The starting design is a nanobody modelled against a PspA-associated domain-containing protein, with residues numbered sequentially along each chain rather than by an antibody scheme.

Starting design: EVQLVESGGGLVQAGGSLRLSCAASGSLFSIAVVGWYRQAPGKQRVVVASISSDGITDYSNSVKGRFTISRDNAKNTVYLQMNSLKPEDTAVYYCWLRVLIFLQYWGQGTQVTVSS

Target: MIVRIMGEGQVRLADGHLTELNKLDDELLSEMENGDGPGFRRTLQALLTRVRDLGEPLPDDSLEPSELILPSPDATLDEVRDLLSDDGLIPG

Folding the sequences together gives this model.
């Protein structure tokens, strides 16, 4: 899978590695539901660190489209919640 | 890109059973968490059941013991077996697929109506 981290670049990530990110993803969801801004930021940074560690960087001039787009490390809980709601990605 | 197509909805008497199916296009099904939400008339969409890529299931309290979620990765399909149906189970049931919270897909929904 080709993954883009906004403001950073693209990595190639084997699909099997996405399943081990699910724990961090579940934490993000819980932190958004609870409004835990500091927890959300810590968990997002941990998720992005694992993606960098597990991924193989692509050159900046790569033409491969991203299948998954992750927010920058600086993204706040409110910014991500708004993004997911505006795109219809959160049920409701 | 993933498309999700639900089937198996319909009208059933209370105490009856239905089996919902959701077929997914593309290659992401086997690595995804998949599941079902429902939306009753005038209410918010709420989670019913989910199943992880390694088969771990989760159910809302209102359906535990009556509904069973399962998946078939060879067919890219998730199922919801609904037994002992009650009128309060009447809703539009939506298939749902999540890789991470940043990559989610929804089906169009299938109507389930339980008459008393």
């Amino acid at each position: 899978m080709i993954v883009r981290i906004m403001g950073e670049g693209q990595v190639r990530l084997a699909d099997g590695h996405l399943t081990e990110l699910n724990k961090l993803d579940d934490e993000l969801l819980s932190e958004m539901e609870n409004g835990d801004g500091p927890g959300f930021r810590r968990t997002l940074q941990a998720l992005l660190t694992r993606v960098r560690d597990l991924g193989e960087p692509l050159p900046d001039d790569s033409l491969e489209p991203s299948e998954l787009i992750l927010p920058s490390p600086d993204a706040t809980l409110d910014e991500v919640r708004d993004l997911l709601s505006d795109d219809g990605l959160i049920p409701g | 890109e993933v498309q999700l197509v639900e089937s198996g909805g319909g009208l059933v008497q209370a105490g009856g059973s239905l089996r919902l199916s959701c077929a997914a296009s593309g290659s992401l099904f086997s690595i995804a968490v998949v599941g079902w939400y429902r939306q009753a008339p005038g209410k918010q969409r709420v989670v019913v059941a989910s199943i992880s890529s390694d088969g771990i299931t989760d159910y809302s309290n209102s359906v535990k013991g009556r509904f069973t979620i399962s998946r078939d990765n060879a067919k890219n399909t998730v199922y919801l077996q609904m037994n002992s149906l009650k009128p309060e189970d009447t809703a539009v049931y939506y298939c749902w697929l999540r890789v991470l919270i940043f990559l989610q897909y929804w089906g169009q929904g299938t109507q389930v109506t339980v008459s008393s």

The binder's CDR3 lays Leu100, Ile101, Phe102 and Leu103 against a largely hydrophobic target surface, while its Arg98 forms a salt bridge with target Asp26. CDR1 touches target Met1, Asp15 and Leu18. Every structure and outcome here is computed, with nothing measured in a lab.

Binder Leu28, in CDR1, rests against target Met1. What does changing Leu28 to Tyr do to binding strength?

Prediction: It increases, and this design becomes the current lead. Tyr28 keeps Met1, adds target Asp15 and hydrogen-bonds to Glu67, while binder Gln104 picks up target Leu89. The longer aromatic side chain probably spans this patch better.

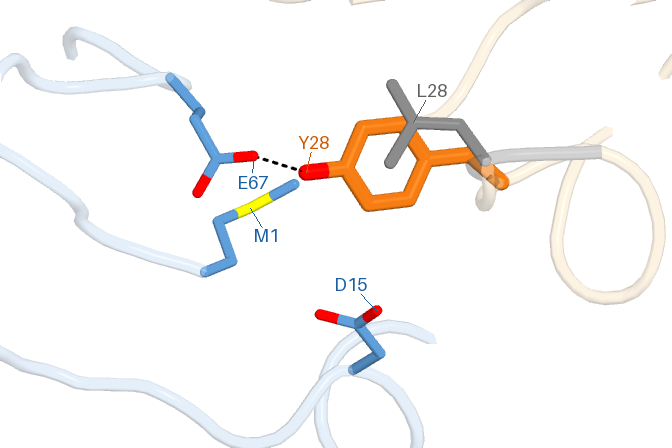
Leu28 to Tyr, with the old side chain gray, the new one orange, and target Met1, Asp15 and Glu67 blue. These views use one predicted model apiece and draw its polar contacts as dashes; the text goes by what most predictions agree on, which may be fewer bonds.

Binder Phe102 sits among target Leu28, Leu70, Pro71 and Val80. With Phe102 to Val, would the binder hold on more firmly?

Prediction: No, far less firmly. No reliable pose emerges. Valine is hydrophobic too, but probably too short to fill the space the ring occupies.

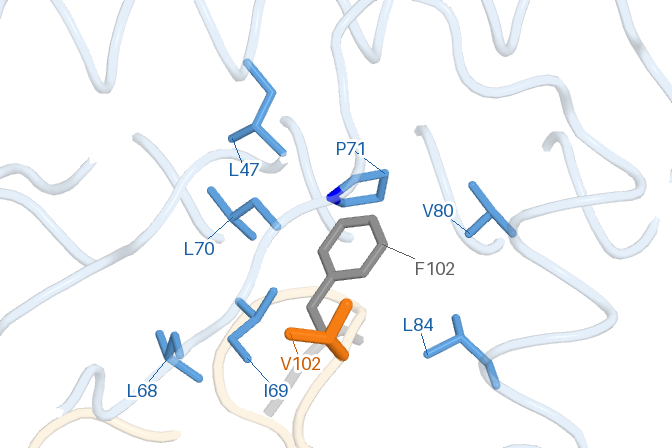
Phe102 to Val, with target Leu70, Pro71, Val80 and Leu84.

In CDR3, Val99 touches target Leu18, and Phe102 lies in its hydrophobic pocket. Which way does affinity move with Val99 to Ile and Phe102 to Tyr?

Prediction: Sharply downward, and the binder cannot be placed with confidence. Burying a hydroxyl may be costly, but the effects of the two edits cannot be separated.

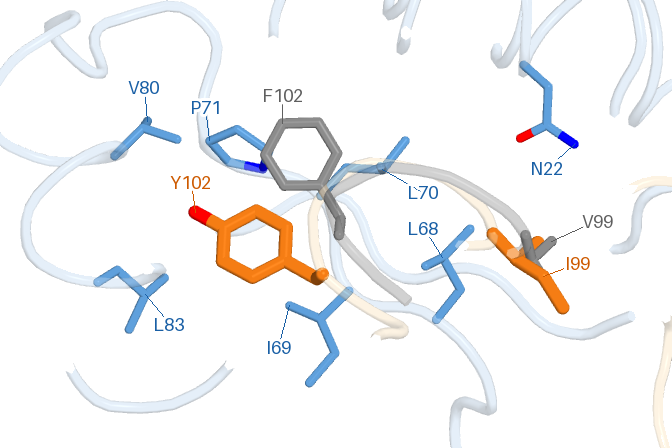
Val99 to Ile and Phe102 to Tyr, with target Asn22, Leu70, Pro71 and Val80.

Binder Leu103 leans on target Leu68. How does Leu103 to Lys affect binding strength?

Prediction: It decreases greatly, leaving the pose uncertain. A charged side chain is likely a poor partner for the target's leucine.

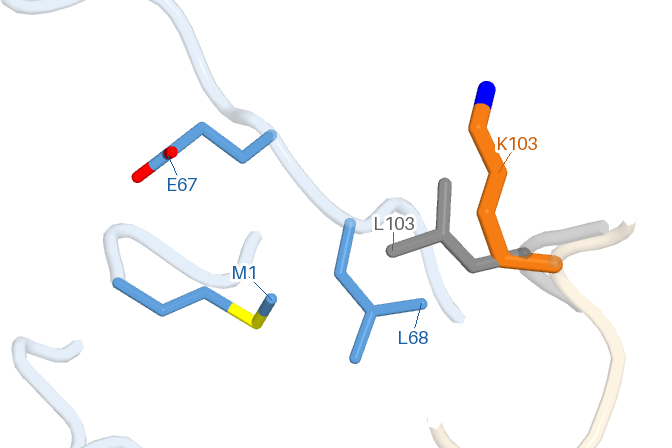
Leu103 to Lys, overlaid on the current lead's pose, with target Met1, Glu67 and Leu68.

Val33, in CDR1, has no consistent contact with the target. Would Val33 to Lys give a firmer hold?

Prediction: Yes, and Lys33 joins Tyr28 in the current lead. The lysine only grazes target Asp26, so direct contact explains little, though attraction to that acidic patch may help.

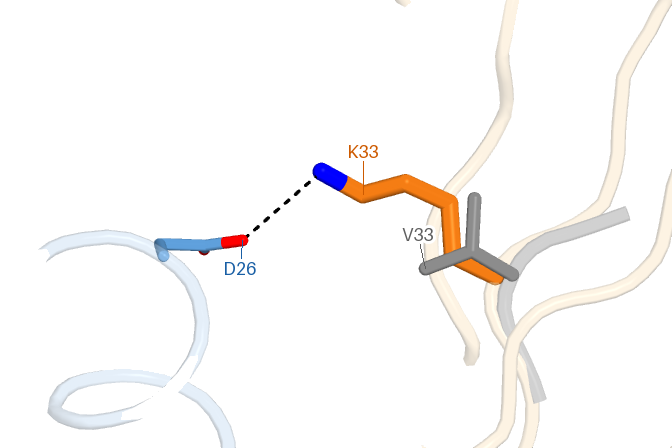
Val33 to Lys, with target Asp26.

Binder Ile101 makes a backbone hydrogen bond to target Asp25 and nestles against Asp25, Leu28, Leu29 and Leu84. Where does Ile101 to Phe take affinity?

Prediction: Far downward. The backbone bond survives, but the ring now meets target Leu29, Met32, Val80, Leu84 and Leu89, and both it and binder Phe102 lose target Leu28. The extra bulk seems to disturb how the pair fits.

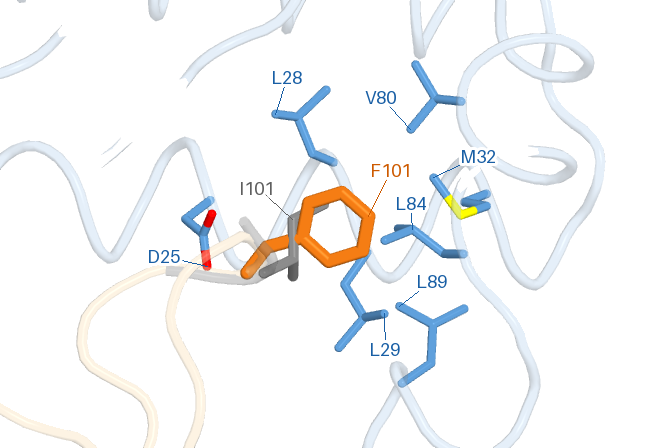
Ile101 to Phe, with target Asp25, Leu28, Leu29, Met32 and Leu84.

Return to binder Leu103, against target Leu68. What is the impact of Leu103 to Thr on binding strength?

Prediction: It falls steeply. Thr103 still touches Leu68, but the pose shifts. Binder Arg98 gains target Leu29, and binder Val99 and Leu100 gain Leu68, while binder Ile31, Ile101 and Phe102 lose target Thr19, Asp25 and Leu28, respectively. Leucine's nonpolar bulk may keep the loop seated.

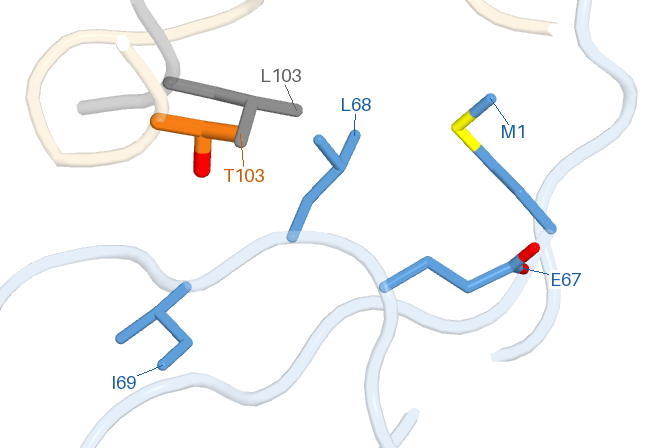
Leu103 to Thr, with target Met1, Glu67, Leu68 and Ile69.

Binder Tyr28 touches target Met1 and hydrogen-bonds to Glu67. Would Tyr28 to Trp tighten the hold?

Prediction: No, it is about as firm as before, and Tyr28 stays. Tryptophan lies against target Met1, Asp15 and Glu67, suggesting that broad aromatic contact can stand in for the hydrogen bond.

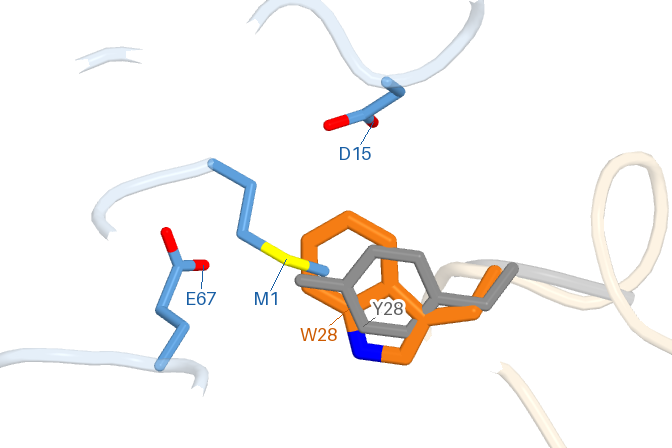
Tyr28 to Trp, with target Met1, Asp15 and Glu67.

Binder Tyr28 spans target Met1 and Glu67, while binder Lys33 brushes target Asp26. In which direction does affinity move with Tyr28 to Leu and Lys33 to Pro?

Prediction: Downward. The leucine meets target Met1 and Asp15 but misses Glu67, and the proline just reaches target Asn22. Both earlier gains are removed, so either edit could contribute.

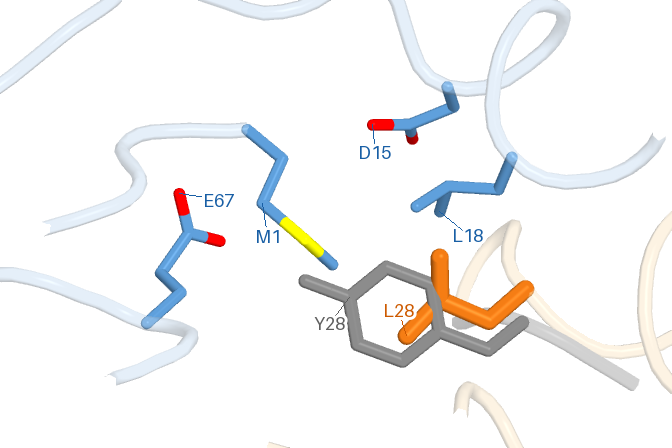
Tyr28 to Leu, with target Met1, Asp15, Leu18 and Glu67.

In the current lead, Arg98 forms salt bridges with target Asp25 and Asp26. What happens to binding strength with Arg98 to Asn?

Prediction: It decreases. Asn98 makes only a hydrogen bond to Asp25, so this acidic pair probably prefers a long, positively charged partner.

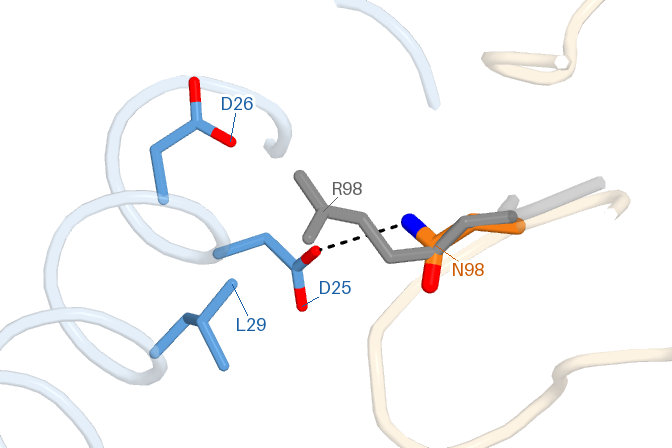
Arg98 to Asn, with target Asp25, Asp26 and Leu29.

Binder Lys33 skims target Asp26, and binder Phe102 contacts target Leu28, Leu70, Pro71, Val80 and Leu84. With Lys33 to Arg and Phe102 to Tyr, would the binder grip more firmly?

Prediction: No, far less firmly, and without a dependable pose. Position 33 keeps its charge and Tyr102 now features in two large losses, so suspicion falls on the hydroxyl, although neither design isolates it.

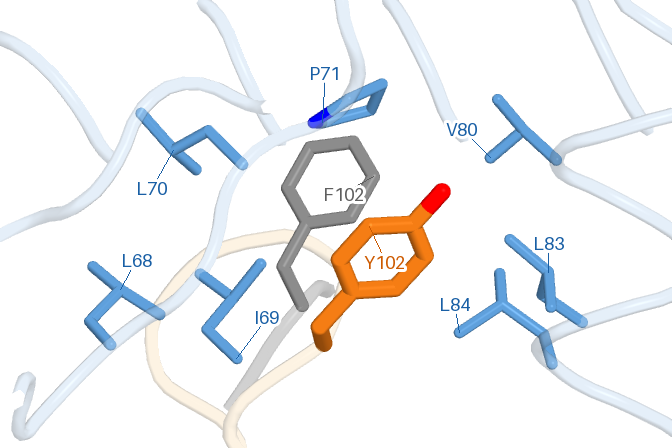
Phe102 to Tyr, with target Leu70, Pro71, Val80 and Leu84.

Binder Ile101 lies against target Asp25, Leu28, Leu29 and Leu84. Which way does Ile101 to Thr send affinity?

Prediction: Steeply downward. Threonine keeps the backbone bond and Leu84 and adds a hydrogen bond to Asp25, but loses target Leu28 and Leu29. The new polar bond apparently cannot repay the lost hydrophobic packing.

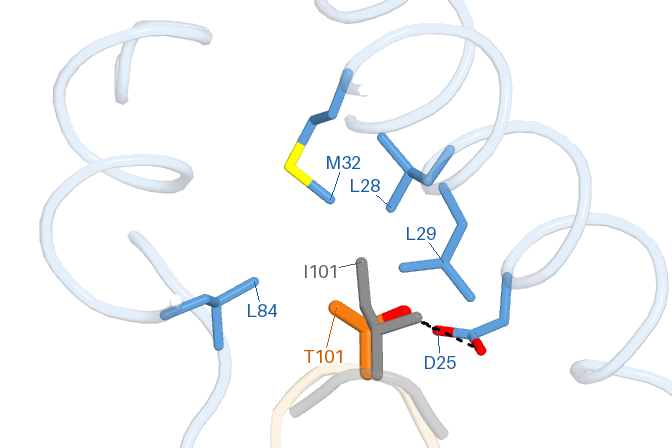
Ile101 to Thr, with target Asp25, Leu28, Leu29 and Leu84.

Consider binder Tyr28 again, touching target Met1 and Glu67. How does binding strength respond to Tyr28 to Gly?

Prediction: It decreases. Glycine makes no lasting contact with the target, which suggests that the side chain here contributes directly.

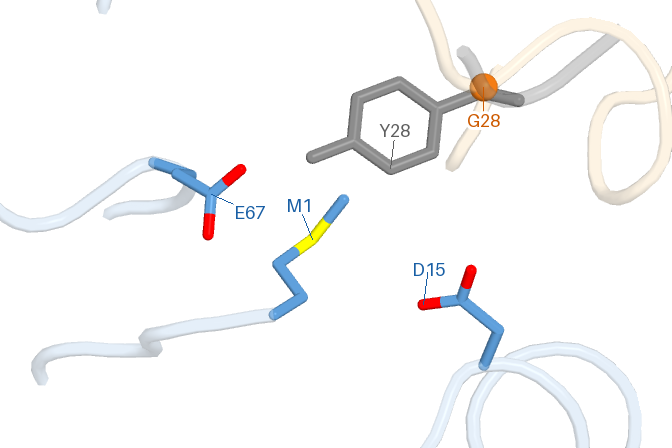
Tyr28 to Gly, with target Met1, Asp15 and Glu67.

Binder Arg98 pairs with target Asp25 and Asp26, and binder Phe102 occupies the hydrophobic pocket. Would Arg98 to Tyr and Phe102 to Ile make the hold firmer?

Prediction: No, much weaker, with no trustworthy placement of the binder. Losing the charge and reshaping the pocket residue may both hurt, as single edits at these positions suggest, but their shares are unknown.

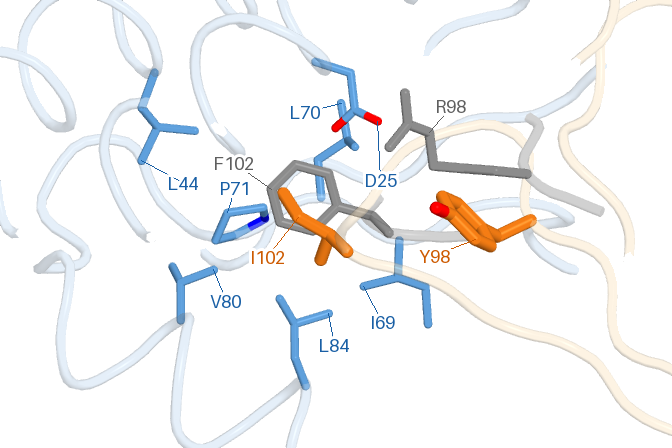
Arg98 to Tyr and Phe102 to Ile, with target Asp25, Leu70, Pro71 and Val80.

Ile31, in CDR1, covers Asp15, Leu18 and Thr19 on a target helix. Where does affinity go with Ile31 to Ala?

Prediction: Downward. Alanine retains only Leu18, probably because it is too small to cover the helix face.

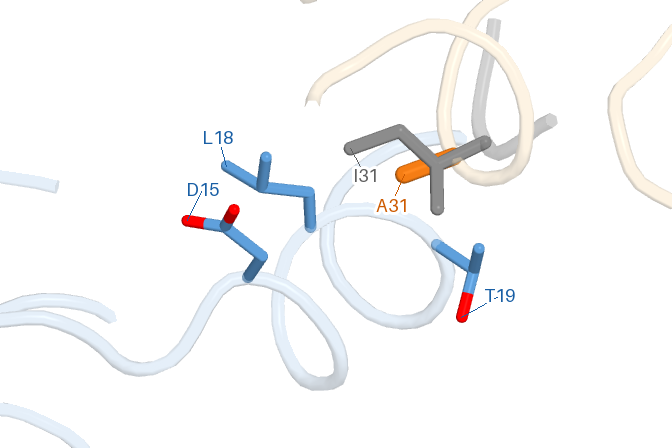
Ile31 to Ala, with target Asp15, Leu18 and Thr19.

Binder Ile31 rests on that same helix, while Gln104 in CDR3 hydrogen-bonds to the backbone of target Leu89. What do Ile31 to Tyr and Gln104 to Ile do to binding strength?

Prediction: It increases, and both edits enter the current lead. Tyr31 covers target Asp15, Gly16, Leu18 and Thr19 and makes a backbone hydrogen bond to Asn22. Ile104 meets target Ile90 and Pro91. Binder Arg45 and Trp96 gain target Leu89 and Pro91, respectively, and binder Ser53 hydrogen-bonds to Asn22, though Ile101 loses its packing against target Asp25. Wider coverage of the helix and the target's tail may explain the gain, but neither edit can be credited alone.

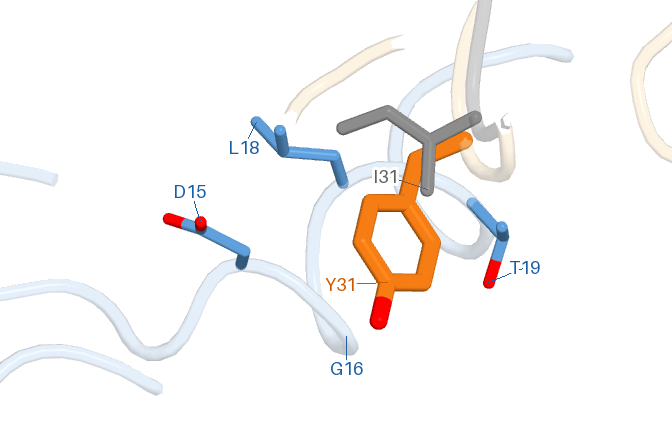
Ile31 to Tyr, with target Asp15, Gly16, Leu18 and Thr19.

In CDR1, Ser27 hydrogen-bonds to target Asp15, while Tyr28 touches target Met1 and Asp15 and bonds to Glu67. With Ser27 to Tyr and Tyr28 to Phe, would the binder hold more firmly?

Prediction: No, less firmly. Tyr27 takes over the bond to Glu67, and Phe28 touches only Met1. Binder Ile101 regains its packing against target Asp25, but binder Ile104 loses target Ile90. Losing Asp15 at both edited positions may be the cost, though the edits are not separated.

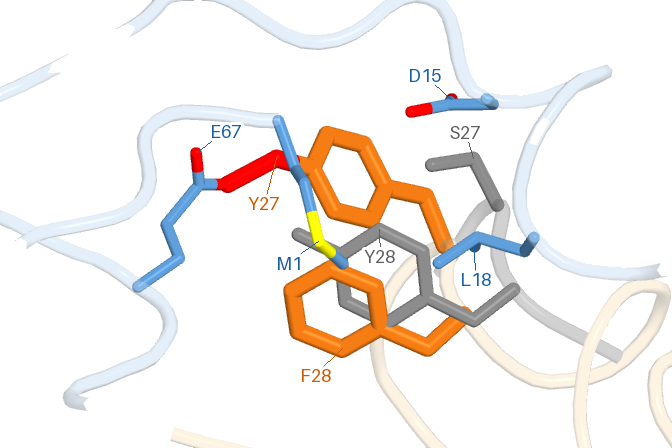
Ser27 to Tyr and Tyr28 to Phe, with target Met1, Asp15, Leu18 and Glu67.

The best design overall carries Leu28 to Tyr, Ile31 to Tyr, Val33 to Lys and Gln104 to Ile. It is predicted to bind far better than the start, with moderate confidence in the modelled interface.

Final design: EVQLVESGGGLVQAGGSLRLSCAASGSYFSYAKVGWYRQAPGKQRVVVASISSDGITDYSNSVKGRFTISRDNAKNTVYLQMNSLKPEDTAVYYCWLRVLIFLIYWGQGTQVTVSS

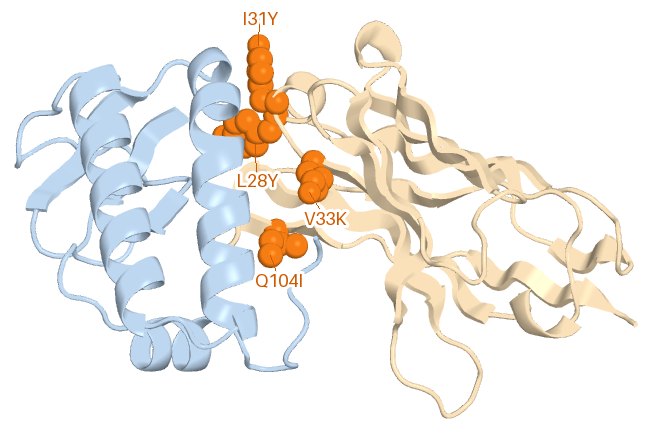
The whole final complex, with the target pale blue, the binder pale orange and side chains that differ from the start as orange spheres.

Against this target, the predictions favor a hydrophobic CDR3 core of closely matched shape: Ile101 against target Leu28, Leu29 and Leu84, Phe102 in the pocket by target Leu70, Pro71 and Val80, and Leu103 on target Leu68. Beside it, they favor positive charge, with binder Arg98 facing target Asp25 and Asp26, and binder Lys33 forming a salt bridge to Asp26 in the final model. At the edges, they favor a large aromatic at binder position 28 that reaches target Glu67, either Tyr or Trp, and the combination of Tyr31 on the target's helix with Ile104 on its tail.

They disfavor a bulkier or more polar residue at binder position 101, a smaller one at 102 and probably a hydroxyl there too, and a polar or charged one at 103. Removing the charge at 98 or trimming the side chains at 28 and 31 is predicted to cost less, but is also best avoided.